# Fitting a nanobody to an RNA-binding protein from Methanocella conradii

A site built mainly from β-strands poses a mixed chemical problem. Backbone amides need partners, aliphatic side chains need cover, and charged groups are costly to take out of water. This run put that problem to a 126-residue nanobody, directed at an RNA-binding protein from Methanocella conradii.

Target sequence: MCELAVFINENGTSRRVARSIVRAEAGGGCTSLLGSGGTVIKIEGAIIVRLDVIENELMLEMLNKSKP

Starting nanobody: QVQLVESGGGLVQAGGSLRLSCAVSGRLSSNPAYGWFRQAPGKEREFVATIESRYNITLYADSVKGRFTISRDTAKNMVFLQMNSLKIEDTALYYCAVRLDDDDDADKDPKRFGYWGQGTQVTVSS

The predicted pose of the binder on its target:
């Protein structure tokens, strides 16, 4: 099974925010991630900026000023 | 050093709604995460929902997704759990908890949560 590690890139720094991800959907100003164990992860204000299938990595960025 | 006080529990008919509140006070880290957990009699404490403060990442247990929503009021240091379409199996003592480590990983493990409230009872009847 091809499982993704998910990172947020912010100000040149990448932070891992999820692992073992098998589905990612972006839309409506939100990114939703599905873990292989069924856990649903929601990140408001996140957009998908890169998918690397060689390294199984998904890179997100936060939209500015949507953070509470 | 951190205190959590839950409120909003009670008796509700199946299909109904409740909103739980958790007032958080004391010294917090820069990126706390908050969680709601529940424990039914004779069962182990289980994860319900978490939210972390840096990116507003939320996690939900499969059993509650689509029915429960975790949210925060950062100005008032409050965490909420909106519970809709309640079922009898949602009956439990609900705990609010906070994780103060600076790890950004989404995590539902109760061992990561160092401070806990006393719990508020939710009872769902038919």
């Amino acid at each position: 099974m091809c499982e993704l590690a998910v990172f947020i890139n912010e100000n040149g720094t990448s932070r891992r925010v999820a692992r073992s991800i098998v589905r990612a959907e972006a839309g409506g100003g939100c990114t939703s991630l599905l873990g292989s164990g069924g856990t649903v992860i929601k990140i408001e204000g996140a957009i998908i900026v890169r998918l690397d299938v060689i390294e199984n990595e998904l890179m997100l960025e936060m939209l500015n000023k949507s953070k509470p | 050093q951190v205190q959590l006080v839950e409120s909003g529990g009670g008796l509700v008919q199946a299909g109904g709604s409740l909103r739980l509140s958790c007032a958080v006070s004391g010294r917090l880290s820069s990126n706390p995460a908050y969680g709601w957990f529940r424990q039914a009699p004779g069962k182990e404490r289980e994860f319900v929902a978490t939210i972390e403060s840096r990116y507003n990442i939320t996690l939900y247990a499969d059993s509650v997704k689509g029915r429960f929503t975790i949210s925060r009021d950062t100005a008032k240091n409050m965490v909420f759990l909106q519970m809709n379409s309640l079922k009898i199996e949602d009956t439990a003592l609900y705990y609010c908890a906070v994780r103060l480590d600076d790890d950004d990983d989404a995590d539902k493990d109760p061992k990561r949560f160092g401070y806990w409230g006393q719990g508020t009872q939710v009872t769902v009847s038919s």

All structures were computed, as was every judgment of whether a mutation helped or hurt binding; nothing was measured. Numbering runs sequentially along each chain and follows no antibody scheme. Mutations are always in the nanobody, and each mutant was compared with its parent, the best design up to that point. The starting design could not be placed on the target with any confidence.

## The CDR2 and CDR3 loops

N56F, in CDR2, was predicted to leave binding about unchanged. Neither the asparagine nor the phenylalanine version settled into a reliable pose, so there were no contacts to interpret. The starting design remained the parent.

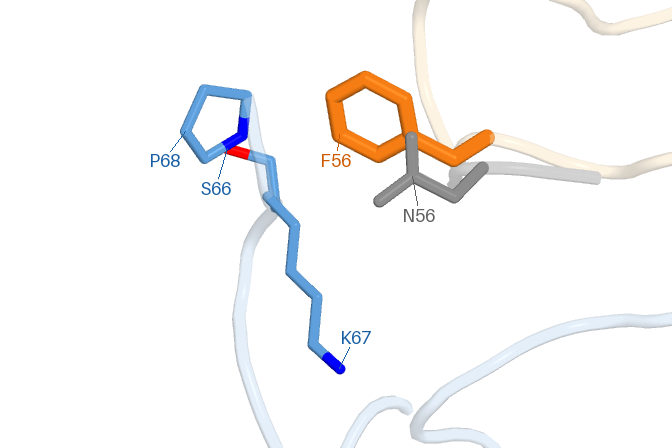
N56F near target S66, K67 and P68, with the old side chain in gray, the new one in orange and target residues in blue. These views use one predicted model apiece and draw its polar contacts as dashes; a bond that most other predictions lack is treated as absent in the text.

The mutant with D105E, in CDR3, was expected to bind more avidly than the parent. A defined complex emerged, in which the glutamate lay against target R16, V17 and R19 and formed salt bridges with the arginines. The charge was the same as before, so the extra methylene probably supplied the reach that aspartate lacked. D105E was carried forward.

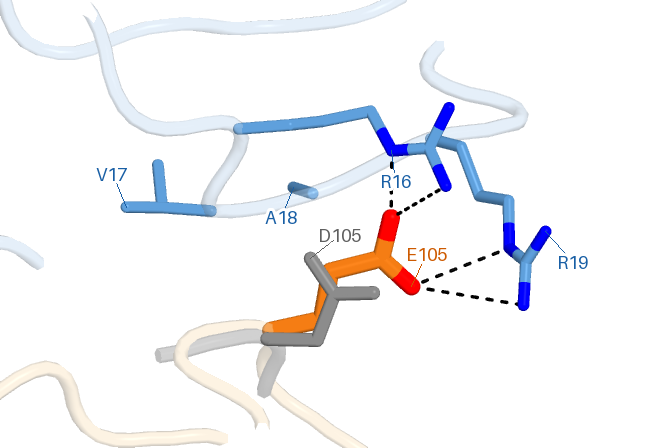
D105E with target R16, V17, A18 and R19.

For A106I, next along CDR3, the computed verdict was a gain. The alanine already made a main-chain hydrogen bond with target V17, and isoleucine kept it while adding side-chain packing on target I41. That hydrophobic contact apparently outweighed the loss of packing between binder E105 and target R16. The mutation was kept.

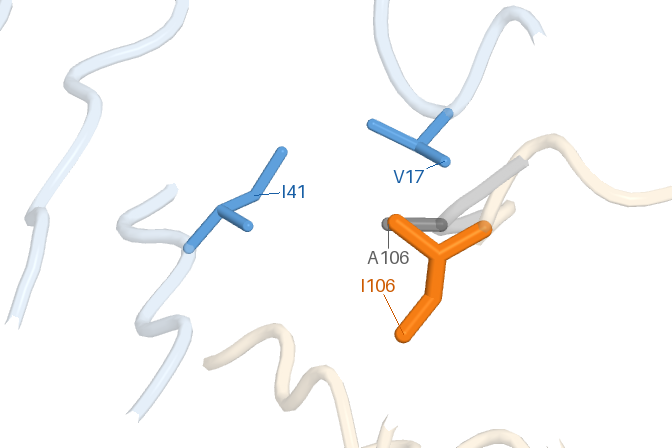
A106I with target V17 and I41.

## CDR2 near target R15, and CDR1

Taken on its own, R54Q in CDR2 appeared to disfavor binding strongly in the model. The arginine had rested against target R15, and removing a like charge might have seemed helpful, yet the glutamine mutant had no reliable pose. Guanidinium groups can stack despite their charge, so the packing may have been worth more than the repulsion cost. R54 stayed.

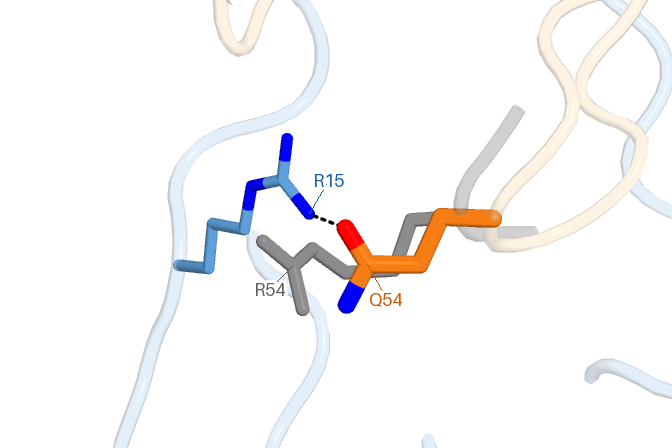
R54Q with target R15.

The calculation for Y55M, also in CDR2, suggested far poorer binding. The tyrosine had covered target I8, R15, V17 and M62 and hydrogen-bonded to target E10. With methionine, the nanobody could no longer be placed confidently. A flexible thioether offers neither a flat ring nor a hydroxyl, and either loss could have mattered. The tyrosine was retained.

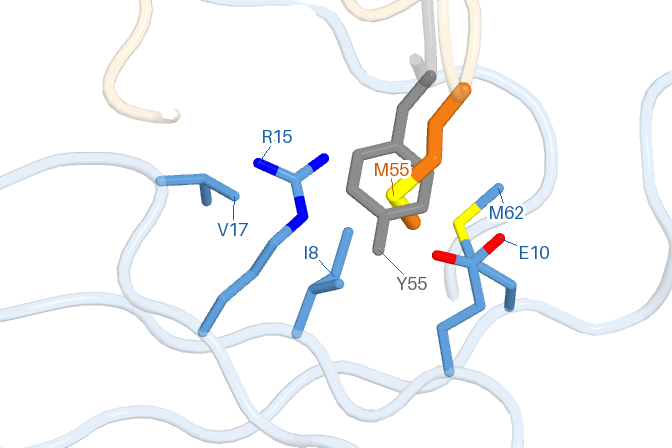
Y55M with target I8, E10, R15, V17 and M62.

The nanobody carrying P32A, in CDR1, was predicted to bind less avidly than the parent. Neither residue touched the target consistently, so the contacts did not explain the loss. Proline may have helped to hold the loop in shape, and it was left in place.

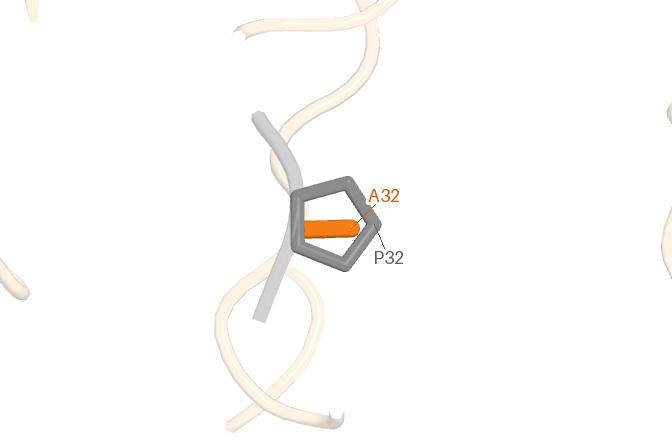
P32A, with no target residue close enough to be drawn.

## CDR3 along target R15 to R19

I106M came out as a predicted loss. The main-chain hydrogen bond with target V17 survived, but the packing on target I41 did not. Alanine had also missed that contact, which suggested that the compact, branched shape of isoleucine suited the spot better than either a shorter or a longer side chain. I106 stayed.

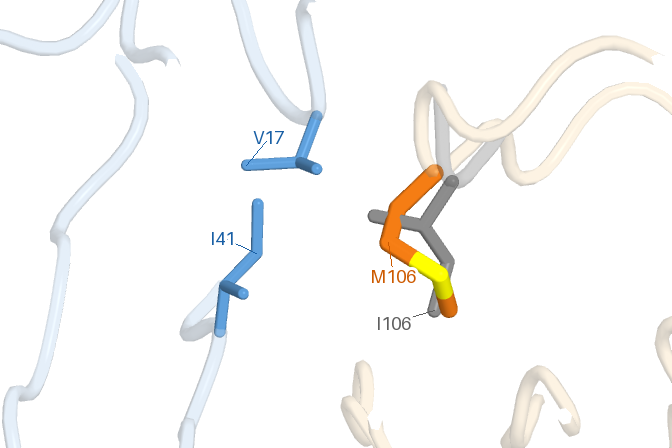
I106M with target V17 and I41.

E105N appeared to weaken modelled binding severely. The glutamate had made salt bridges with target R16 and R19, a main-chain hydrogen bond with R16, and packing contacts with V17, A18 and R19. Asparagine, both shorter and neutral, gave no dependable pose, much as aspartate had at the outset. The parent was unchanged.

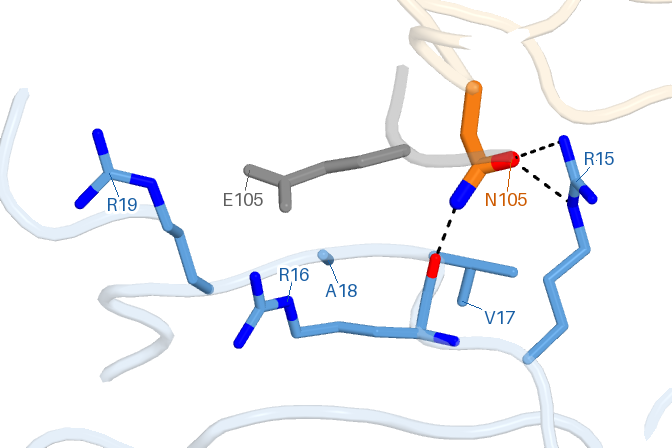
E105N with target R15, R16, V17, A18 and R19.

Modelling D104P pointed to better binding. The aspartate had packed against target R15 and formed a salt bridge with it. Proline gave up the ion pair but lay against both R15 and V17, while binder E105 lost its packing on target A18. An exposed salt bridge is often worth little, and the added nonpolar contact, perhaps with a stiffer loop, seemed to more than repay it. D104P entered the parent.

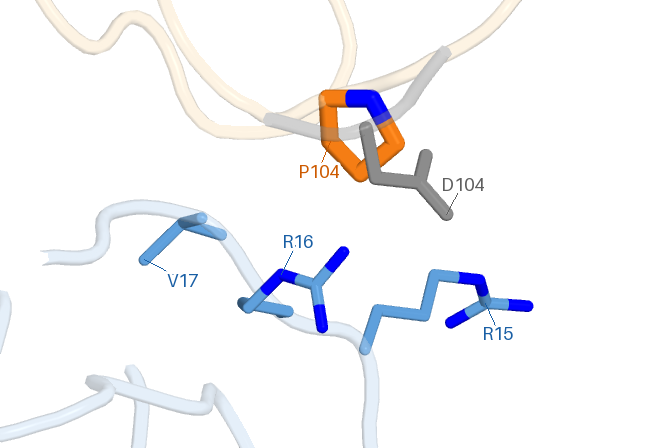
D104P with target R15, R16 and V17.

## Both loops around the target arginines

With Y55R, the nanobody was expected to bind far less avidly than the parent. The tyrosine, by now hydrogen-bonded to target R15 as well as E10, still covered I8, R15, V17 and M62, whereas the arginine mutant had no trustworthy pose. Arginine could in principle have paired with E10, but it was probably a poor cover for the hydrophobic residues and put another positive charge near R15. It was discarded.

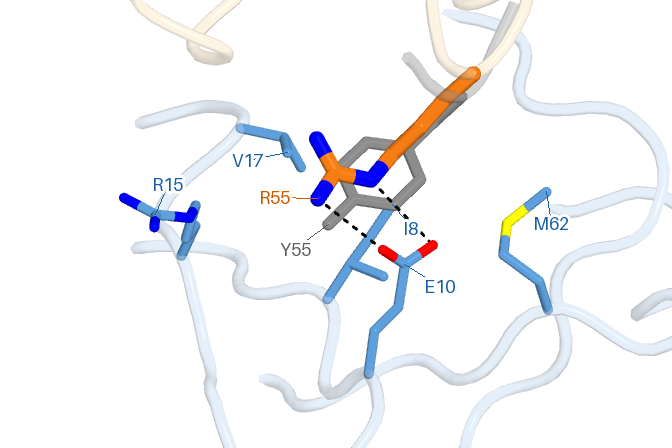
Y55R with target I8, E10, R15, V17 and M62.

For the CDR3 double mutant P104E/K108S, the computed verdict was a loss. Glutamate restored a salt bridge with target R15 and packed against it, but lost the proline's contact with V17. The lysine had only grazed target T39, and serine made no consistent contact. The result fitted a preference for proline over an acid at 104, although the effects of the two mutations could not be separated. Neither was kept.

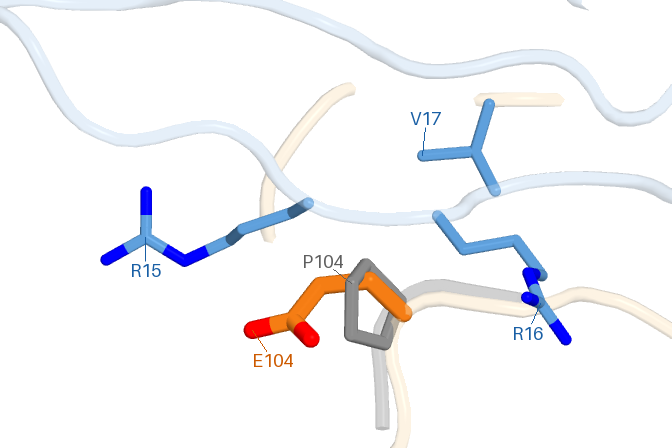
P104E, from the P104E/K108S mutant, with target R15, R16 and V17.

E105N, tried again on the parent that now carried P104, appeared to disfavor binding heavily in the prediction. The glutamate had packed on target R16, V17 and R19 and paired with the arginines, and the pose once more became uncertain with asparagine. The neighboring proline evidently could not compensate, and E105 stayed.

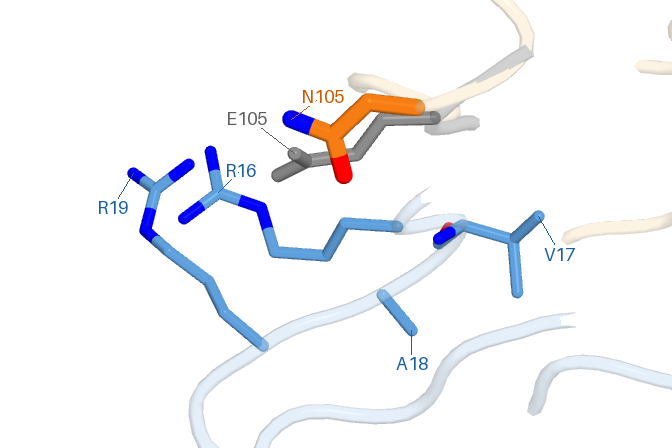
E105N with target R16, V17, A18 and R19.

## CDR2 and the target strands

The calculation for S53V/L59T, both in CDR2, suggested improved binding. Position 53 made no lasting target contact as serine or valine. At 59, leucine had lain on target T39 and V40, whereas threonine packed on I41, and binder K108 gained a hydrogen bond to T39. The smaller side chain may have made room for the lysine, but this mutant alone could not assign the credit. Both mutations were carried forward.

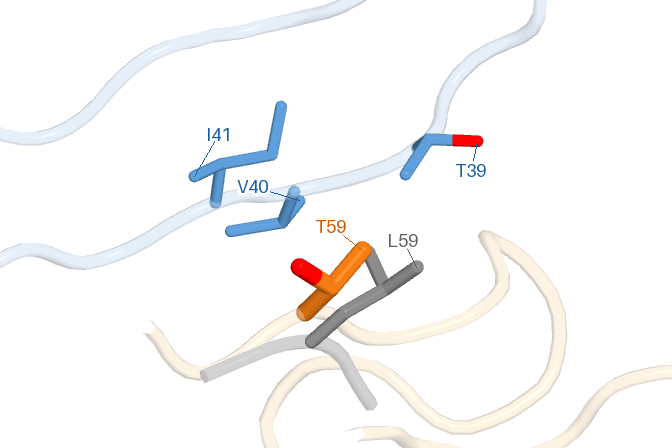
L59T, from the S53V/L59T mutant, with target T39, V40 and I41.

The Y55W mutant was predicted to bind less avidly than the parent. Tryptophan still covered target I8, R15, V17 and M62, and it both packed on and hydrogen-bonded to E10. However, the tyrosine's hydrogen bond to R15 was gone, as was the packing of binder R54 on that arginine. An aromatic ring seemed to preserve the pose where methionine and arginine had not, but the bulkier indole fitted less well. Y55 was retained.

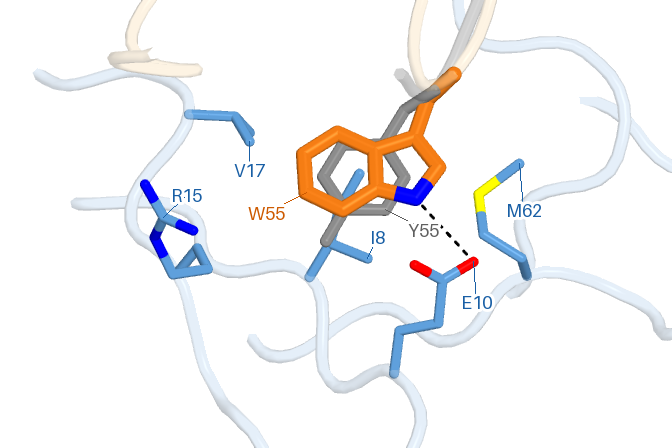
Y55W with target I8, E10, R15, V17 and M62.

T58L, in CDR2, was computed to be a gain. Threonine had made a main-chain hydrogen bond with target K42, and its hydroxyl had also bonded to the K42 backbone. Leucine kept only the main-chain bond, so the contacts offered no explanation beyond showing that the hydroxyl was dispensable. T58L joined the parent.

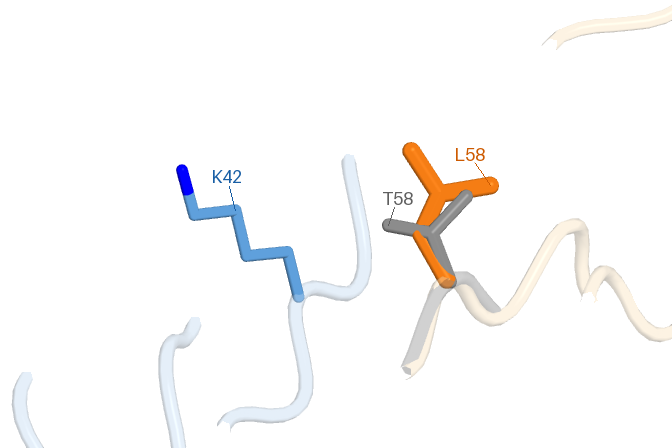
T58L with target K42.

Taken on its own, the reversion T59L appeared to disfavor binding in the model. Threonine had packed on target I41. Leucine touched both T39 and I41, but the hydrogen bond from binder K108 to T39 disappeared. This isolated a benefit of threonine and supported the idea that leucine crowded out the lysine, while leaving the contribution of S53V unknown. T59 stayed.

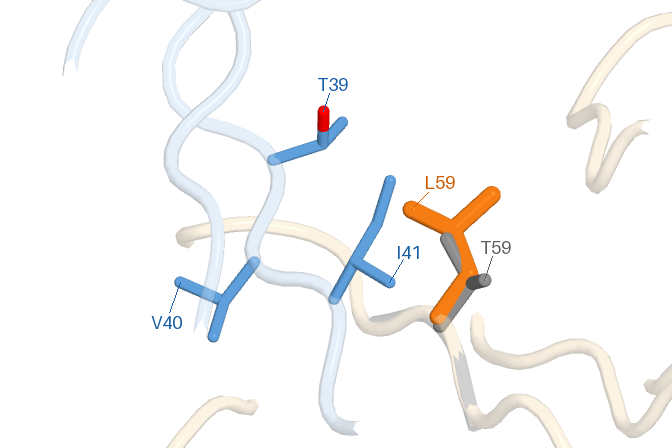
T59L with target T39, V40 and I41.

Modelling E105V suggested poorer binding. The glutamate's packing on target R16 and V17 shrank to glancing contact, and the salt bridges with R16 and R19 were lost. Binder I106 gained packing on V17, but binder Y55 lost its hydrogen bond to R15. Valine did keep a pose, unlike asparagine, so loss of charge could not be the whole explanation for that earlier collapse; valine's preference for an extended backbone may have helped. The glutamate was kept.

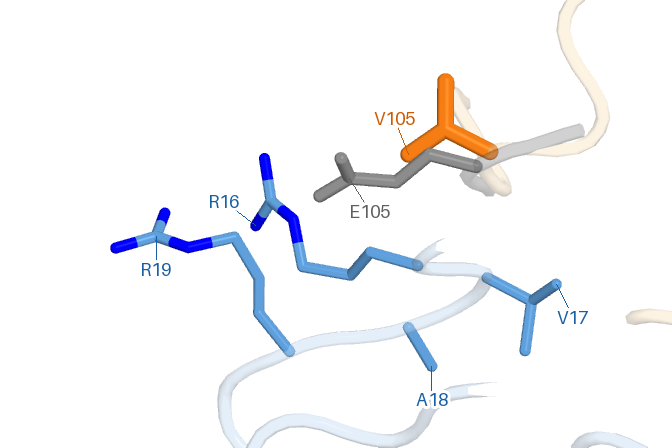
E105V with target R16, V17, A18 and R19.

## The assembled interface

The best design carried S53V/T58L/L59T/D104P/E105 changes, the last being D105E, together with A106I. It was predicted to bind far better than the start, with a confidently modelled interface.

Final nanobody: QVQLVESGGGLVQAGGSLRLSCAVSGRLSSNPAYGWFRQAPGKEREFVATIEVRYNILTYADSVKGRFTISRDTAKNMVFLQMNSLKIEDTALYYCAVRLDDDPEIDKDPKRFGYWGQGTQVTVSS

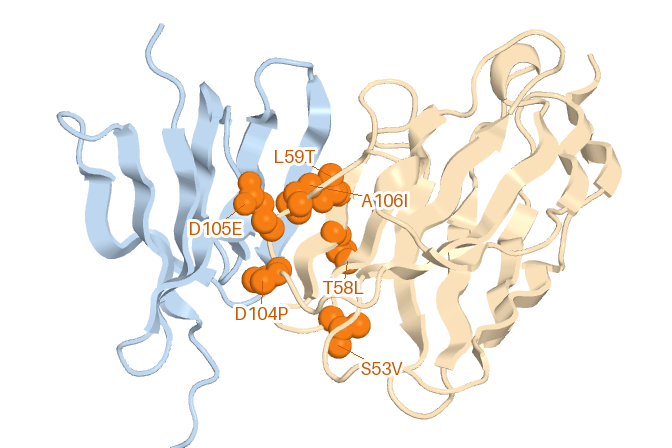
The whole final complex, with the target in pale blue, the nanobody in pale orange and side chains that differ from the start as orange spheres.

The predictions favored a binder that paired its backbone with exposed target strands: binder I106 with target V17, L58 with K42, and framework Y60 with V40. Binder I57 packed on target V17 and I43, and framework D62 and K65 on G38 and V40, though none of these side chains was varied.

In CDR2, the models preferred tyrosine at 55, with its ring over target I8, V17 and M62 and hydrogen bonds to E10 and R15. They also favored arginine at 54 against target R15, leucine at 58, and a small threonine at 59 that let binder K108 reach target T39. In CDR3, they favored proline at 104 against target R15 and V17, glutamate at 105 reaching R16 and R19, and a branched hydrophobe at 106 on I41.

The predictions argued against short polar residues at 105, nonaromatic or oversized residues at 55, methionine at 106, leucine at 59 and alanine in place of P32. They also warned against designing by charge alone, since target R15 was better served by close packing, even from another arginine, than its positive charge would suggest.